The starting design is a 116-residue nanobody modelled against an aldo/keto reductase domain oxidoreductase from Leptospira interrogans, of which the sequence shown may be a single domain.

Target: MEDQLEYSLKRLGLETVDVFLLHNPEYFLMDREKHNVPKEKATEQYYERIKSSFRFLEQKRKEGKILYYGVSSNTFSENPEKYTSTSLIKILKIAKEVQSKLGLEESGFAVVQFPGNLLESGFLDPKFEGKI

Starting design: QVQLQESGGGLVQAGGSLRLSCVASGRDLSKYIVVWFRQAPGKERKFVAAIFRKRKAYAESVKGRFTISRDNAKNTVHLQMNSLKPEDTAVYYCHSYDFKDNDDYWGKGTQVTVSS

Computed backbone of the complex, before any changes:
């Protein structure tokens, strides 16, 4: 994850990325399914990894390397009984939990992208609306 | 304070239609994602449909049967449900999230019951 952020900054010639999207985290679940990991264990690991990623991204936000972050998932719209589904409700709870644990006045979590290019942005400043 | 209120639920025969509405106060729904979830007894809330600006998303189980839409003049989001099946029986919830406040808002839900 850190390597991807650093490569993105170098490629753009920037010190700061406006929004960093965690793309397709459910690929982790696809791998766990191929290895026959029980769904309950894989699901627990999945959301712990996302939580760790949000903590990492909040640290990079504190360092000024990103302004905001979000999650893009093709499985937000899947039935929760499916192994590879991603729960929007749990993602939102994780963002609140990370904000609270780190004592942040404002969370850096600001974007959710669904299949079909449905994008919700919660920009704190109207001039950034639509930038994603 | 943001408040969401669902309406339009009820009892309907399989193959029938219902139109759900979600009306908001304290928030302009045209500027935020609005998501319909549903919850059958003993189950987790399941994603049904979402709308943001001109973009829409649907759960595979309802695609082609349900249509989400927004009436900005009335600050209302609708869920048109056609060709209803018994497995569509659930409480339907309207949801909106505010990234600025890091808060989410839920309506109280509206019951949909589809008899065979």
């Amino acid at each position: 994850m850190e390597d991807q952020l650093e490569y993105s900054l170098k490629r753009l010639g920037l010190e700061t990325v406006d929004v960093f999207l965690l793309h397709n985290p459910e690929y982790f679940l696809m791998d766990r399914e191929k290895h026959n990991v029980p769904k309950e264990k894989a699901t627990e690991q999945y959301y712990e990894r996302i939580k760790s990623s949000f903590r990492f991204l909040e640290q990079k936000r504190k360092e000024g390397k990103i302004l905001y972050y979000g999650v893009s998932s093709n499985t937000f719209s899947e039935n929760p009984e499916k192994y590879t589904s991603t729960s929007l409700i749990k993602i939102l709870k994780i963002a609140k939990e990370v904000q609270s644990k780190l004592g942040l006045e404002e969370s850096g979590f600001a974007v959710v992208q669904f299949p079909g290019n449905l994008l919700e942005s919660g920009f704190l400043d109207p001039k950034f609306e639509g930038k994603i | 304070q943001v408040q969401l209120q669902e309406s339009g639920g009820g009892l309907v025969q399989a193959g029938g239609s219902l139109r759900l509405s979600c009306v908001a106060s304290g928030r302009d729904l045209s500027k935020y994602i609005v998501v319909w979830f549903r919850q059958a007894p003993g189950k987790e809330r399941k994603f049904v449909a979402a709308i943001f600006r001109k973009r829409k998303a649907y759960a595979e189980s309802v695609k082609g049967r349900f249509t989400i839409s927004r009436d900005n003049a009335k600050n209302t989001v609708h869920l048109q449900m056609n060709s209803l099946k018994p497995e569509d029986t659930a409480v339907y919830y309207c949801h909106s999230y505010d990234f600025k406040d890091n808060d989410d808002y839920w309506g109280k839900g509206t019951q949909v019951t589809v008899s065979s």

Numbering runs sequentially along each chain, not by an antibody scheme. The binder uses its framework as well as its CDR loops. Framework residues F37, R45 and W106 gather around target I89, and F47 lies against target S77 and F114. CDR1 and CDR2 meet the target around F114 and L118 to E120, while CDR3 reaches the target helix bearing L92, K96 and Q99 and the stretch from F109 to V112.

All structures and outcomes here express how a prediction model sees the interface, and none is a laboratory measurement. Each mutant is made from, and compared with, the best design so far, called the reference.

## Mutant 1: D101T/N102L

In CDR3, D101 has no steady partner, while N102 touches target K96, Q99 and S107 and hydrogen-bonds to Q99. What does D101T/N102L do?

Result: Predicted binding is much stronger, and both substitutions enter the reference. T101 makes a backbone hydrogen bond with target K96, L102 lies against target A95, K96, Q99 and S107, and binder Y97 gains target F109. Leucine plausibly suits the alanine and the hydrocarbon stems along this helix, though neither substitution is tested alone.

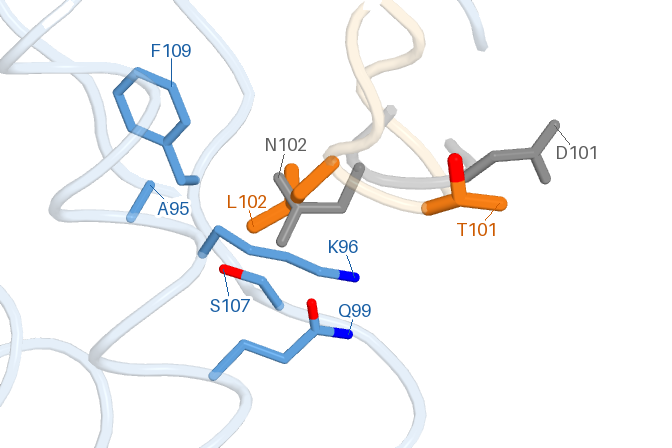
D101T/N102L beside target A95, K96, Q99, S107 and F109, with old side chains gray, new ones orange and target residues blue. The close-ups each come from a single predicted structure, whose polar contacts are dashed; the text follows the consensus of the predictions, so the two can differ.

## Mutant 2: R53T/F99Y

R53 in CDR2 forms a salt bridge with target E129, and F99 in CDR3 contacts target F109 to V111, S121, G122 and L124. How does R53T/F99Y fare?

Result: It comes out far behind in the prediction, with no reliable placement on the target. Losing the charge pair or burying a hydroxyl among nonpolar groups could each be responsible.

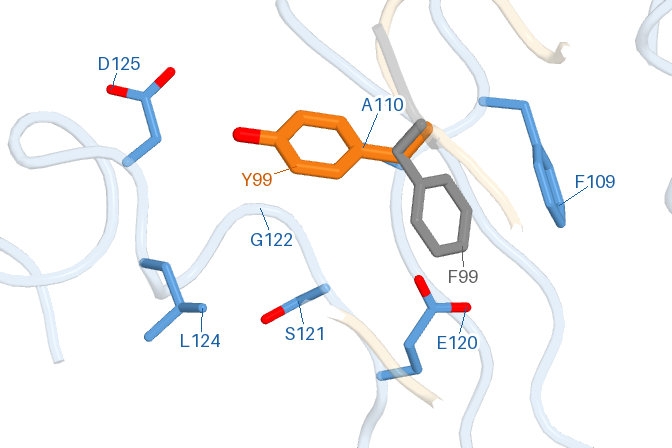
F99Y near target F109, A110, S121, G122 and L124.

## Mutant 3: A57M

A57 in CDR2 rests against target F114. What follows when A57M lengthens it?

Result: The mutant is much less likely to bind, by the model. M57 keeps target F114 and adds S121 and F123, but binder Y97 loses target F109. In this setting, fitting the longer side chain may disturb packing elsewhere.

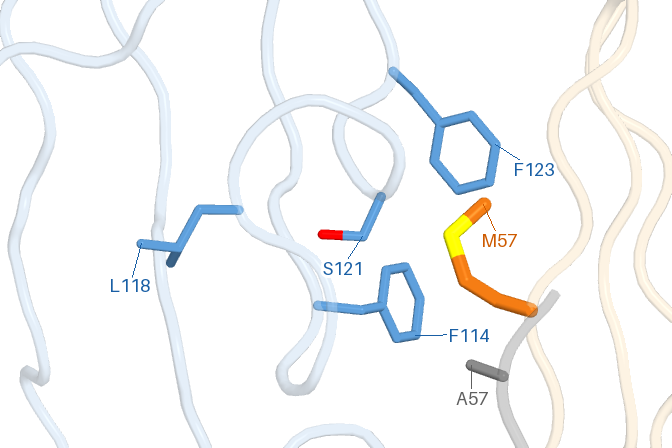
A57M with target F114, L118, S121 and F123.

## Mutant 4: K31I/Y97F

K31 in CDR1 has no lasting target contact, and Y97 in CDR3 lies against target L92 and F109. What comes of making both less polar with K31I/Y97F?

Result: Predicted affinity is far lower. I31 finds no partner, F97 keeps target L92 but trades F109 for E120, and binder I33 gains target F114. The tyrosine hydroxyl may help position the ring, although a cost from I31 cannot be excluded.

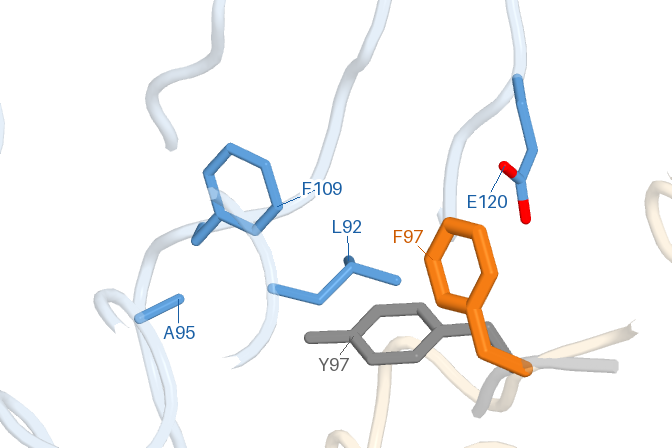
Y97F among target L92, A95, F109 and E120.

## Mutant 5: K31P/V35Y

In CDR1, K31 makes no steady contact and V35 only grazes target L88. How does the interface respond to K31P/V35Y?

Result: The pair is predicted to weaken binding greatly, and the model finds no dependable arrangement. Proline could distort the loop, or tyrosine could be too bulky for the valine's space.

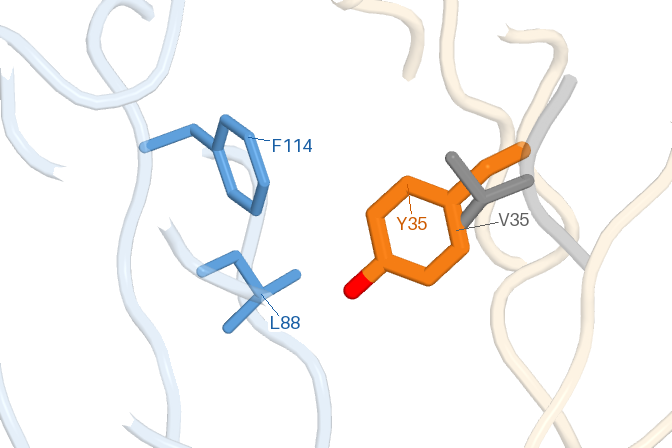
V35Y beside target L88 and F114.

## Mutant 6: A59G

A59 in CDR2 just brushes target S77. Does removing its methyl group with A59G matter?

Result: The mutant comes out ahead in the prediction and becomes the reference. G59 still only brushes target S77, while binder F52 gains target G122 and binder F99 loses target V111. These contacts do not explain the gain; added backbone freedom is one possibility.

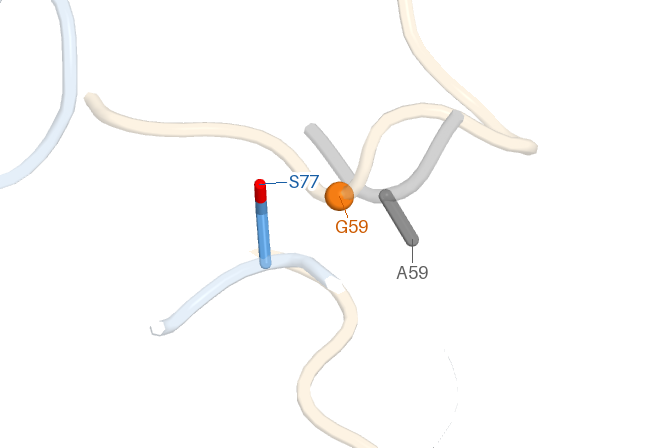
A59G next to target S77.

## Mutant 7: I33V/Y58R

In the reference, I33 in CDR1 has no steady partner, and Y58 in CDR2 skims target S77. Where does I33V/Y58R land?

Result: Predicted binding is weaker. V33 meets target F123 and R58 still skims target S77, but binder F52 loses target S121 and G122. That loss may contribute, though it cannot be assigned to either substitution.

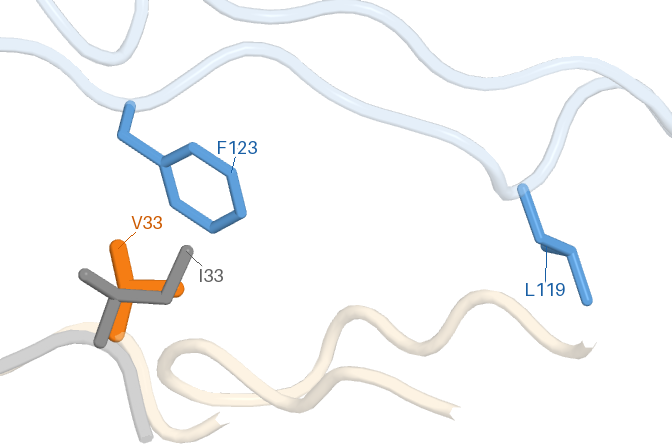
I33V with target L119 and F123.

## Mutant 8: K56A/D103K

K56 in CDR2 lacks a regular contact, whereas D103 in CDR3 forms a salt bridge with target K96. What is the effect of K56A/D103K?

Result: By the model, binding is much less likely. A56 gains a backbone hydrogen bond to target N117, but K103 hardly reaches target K96. Binder D104 takes over the salt bridge, T101 loses its hydrogen bond, and Y97 loses target F109. Placing a positive charge beside the target's lysine probably unsettles CDR3, although K56A may share the blame.

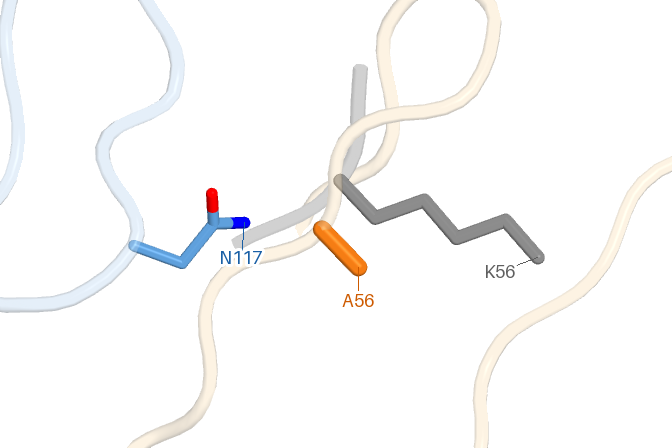
K56A beside target N117.

## Mutant 9: A57M

Binder A57 still touches target F114, but the reference now carries G59. How does A57M do in this background?

Result: It comes out behind in the prediction. M57 contacts target F114 and F123, binder I33 and A50 also gain F123, and binder F52 exchanges target S121 for L124. The added contacts offer no clear explanation for the decline.

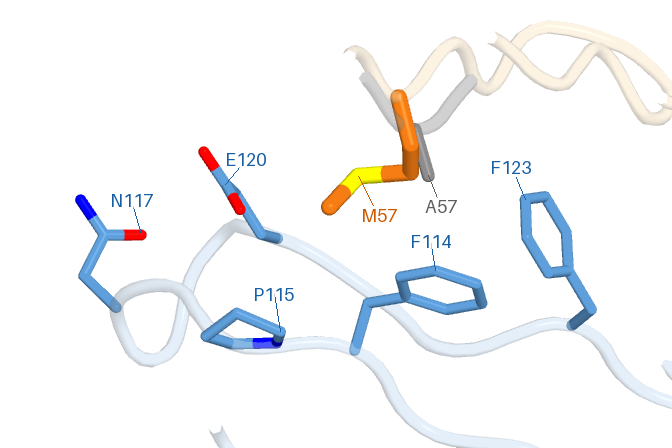
A57M among target F114, P115, N117, E120 and F123.

## Mutant 10: F52T

F52 in CDR2 lies over target S121 and G122. What happens when F52T replaces the ring with a small polar side chain?

Result: Predicted affinity is much lower. T52 contacts target E120 instead. This lone substitution suggests that the position needs a broad nonpolar surface, which threonine cannot supply.

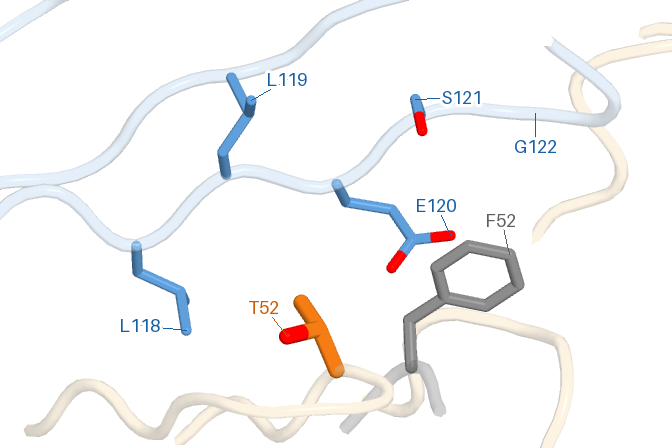
F52T alongside target L118 to G122.

## Mutant 11: K56V

Binder K56 has no persistent contact with the target. What does K56V, a short branched replacement, change?

Result: Predicted binding is about the same, so the reference keeps K56. V56 makes a backbone hydrogen bond to target S121, and binder R55 bonds to the backbone of target G122. Binder I33 gains target F123, while binder F52 leaves target S121 and G122 for L124. Gains and losses may cancel.

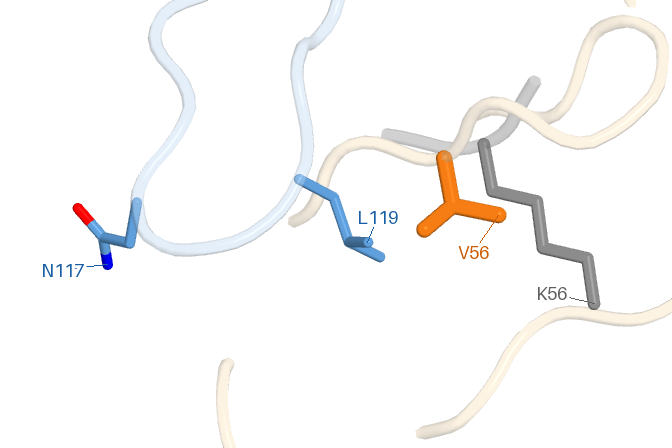
K56V near target N117 and L119.

## Mutant 12: G59I/D98L

G59 in CDR2 is at the edge of contact with target S77, and D98 in CDR3 has no steady partner. How does G59I/D98L compare?

Result: It falls far behind in the prediction, and the binder shifts. I59 presses against target S77, L98 remains unengaged, and binder K100 gains target E106 and a backbone hydrogen bond with S107. Binder R53 loses its salt bridge to target E129, and both Y97 and F99 lose target F109. Either substitution might pull the binder off these anchors.

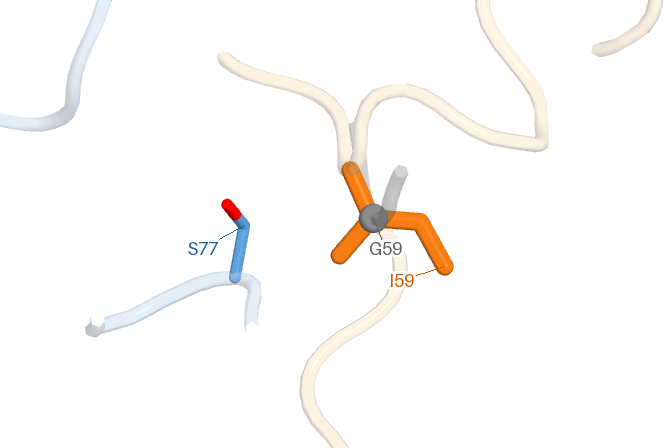
G59I next to target S77.

## Mutant 13: I33M/A57M

Binder I33 lacks a steady contact, and binder A57 sits against target F114. What does I33M/A57M yield?

Result: Predicted affinity is higher, and both substitutions join the reference. M33 spans target L92 and F123, and M57 spans target F114 and F123. Binder F52 moves from target S121 and G122 to L124, and binder R53 gains target P126. Since A57M alone trails the same reference, I33M makes the difference here, perhaps because the flexible methionines together enclose target F123. I33M alone is untested.

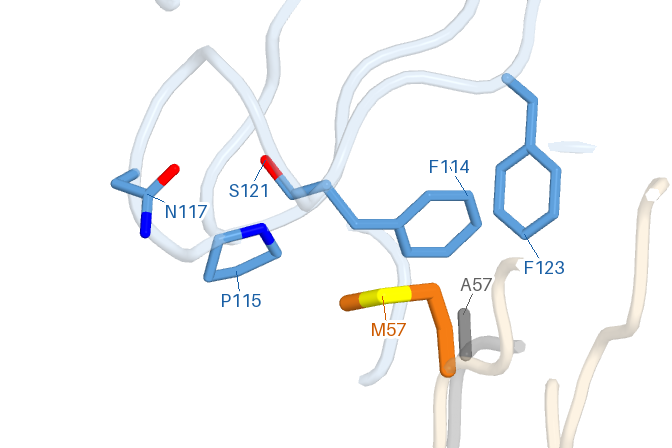
A57M with target F114, P115, N117, S121 and F123.

## Mutant 14: Y97I/F99L

In CDR3, Y97 contacts target L92 and F109, and F99 contacts target F109, A110 and V112. What follows when Y97I/F99L swaps both rings for aliphatic side chains?

Result: The mutant is far less likely to bind, by the model, which cannot place it with confidence. Hydrophobicity alone seems insufficient; the size or flatness of one or both rings probably matters.

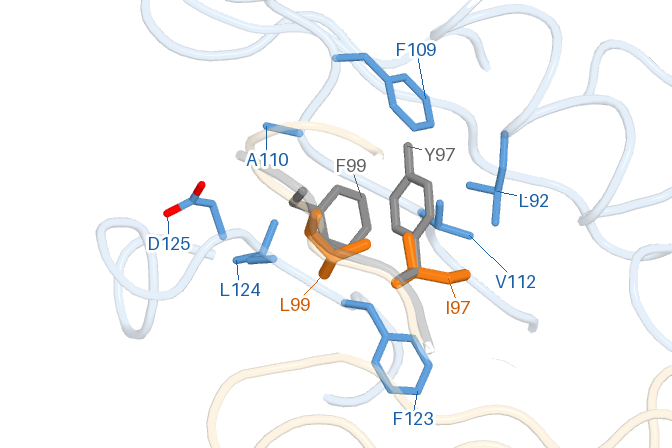
Y97I/F99L laid onto the reference's pose, near target L92, F109, A110 and V112.

## Mutant 15: I51L/Y97Q

I51 in CDR2 lightly touches target F123, while binder Y97 rests on target L92 and F109. How does I51L/Y97Q turn out?

Result: Predicted binding is much weaker, and no convincing complex emerges. Polar glutamine is probably a poor match for this nonpolar patch, though the milder I51L is not separately tested.

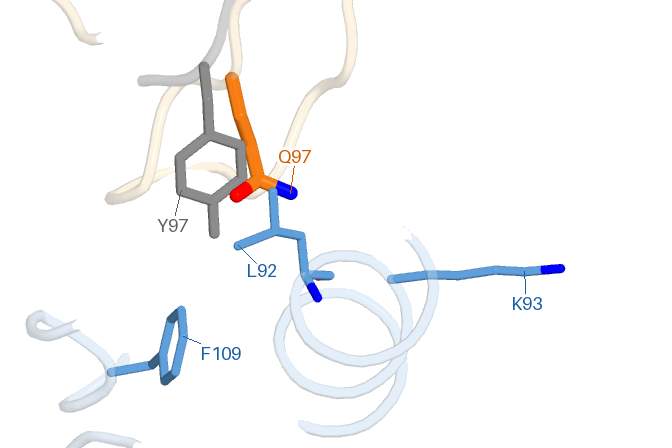
Y97Q overlaid on the reference's pose, with target L92, K93 and F109.

## Mutant 16: F52I/Y97L

Binder F52 now covers target F123, L124 and P126, and binder Y97 meets target L92 and F109. What does F52I/Y97L do?

Result: The substitutions are predicted to weaken binding sharply, leaving the binder's position uncertain. Smaller branched side chains may cover these surfaces poorly, but their separate costs are unknown.

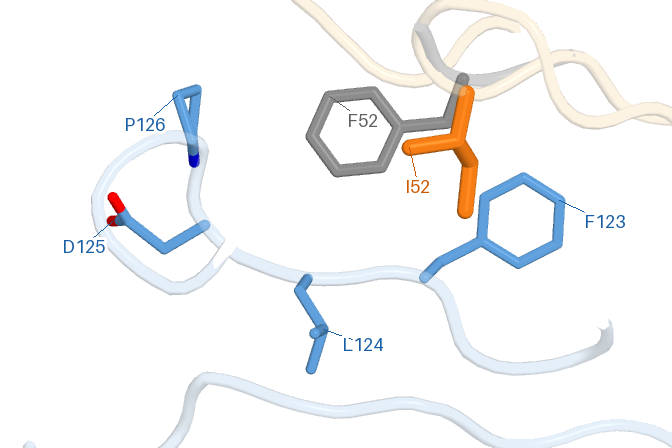
F52I superimposed on the reference's pose, beside target F123 to P126.

## The final design

The best design is mutant 13, carrying I33M/A57M/A59G/D101T/N102L. It comes out far ahead of the start in the prediction, with a confidently modelled interface.

Final design: QVQLQESGGGLVQAGGSLRLSCVASGRDLSKYMVVWFRQAPGKERKFVAAIFRKRKMYGESVKGRFTISRDNAKNTVHLQMNSLKPEDTAVYYCHSYDFKTLDDYWGKGTQVTVSS

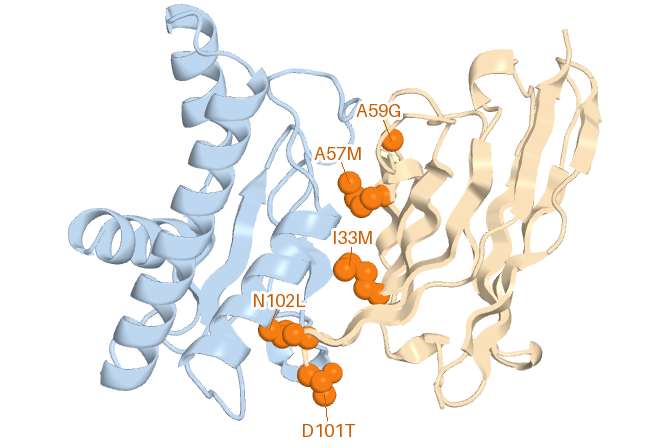
The whole final complex, with the target pale blue, the binder pale orange and side chains that differ from the start as orange spheres.

## What the target wants

The predictions favor aromatic side chains at binder positions 52, 97 and 99: F52 on target F123, L124 and P126, and Y97 and F99 around target F109. Every mutant altering one of these falls far behind, even with another aromatic, although only F52 is changed alone.

Around target F123, they favor methionines at binder 33 and 57 together. Along the target helix they favor T101 with L102, keeping acidic D103 opposite target K96. Glycine is preferred at binder 59, and position 56 tolerates valine. Binder R53 retains its salt bridge to target E129, and the framework contacts of F37, R45, F47 and W106 persist untested.

The predictions argue against shrinking the aromatic side chains or introducing M57 without M33. With less certainty, because these substitutions come in pairs, they also argue against added bulk at binder 35 or 59, removing the charge at 53, and reversing it at 103.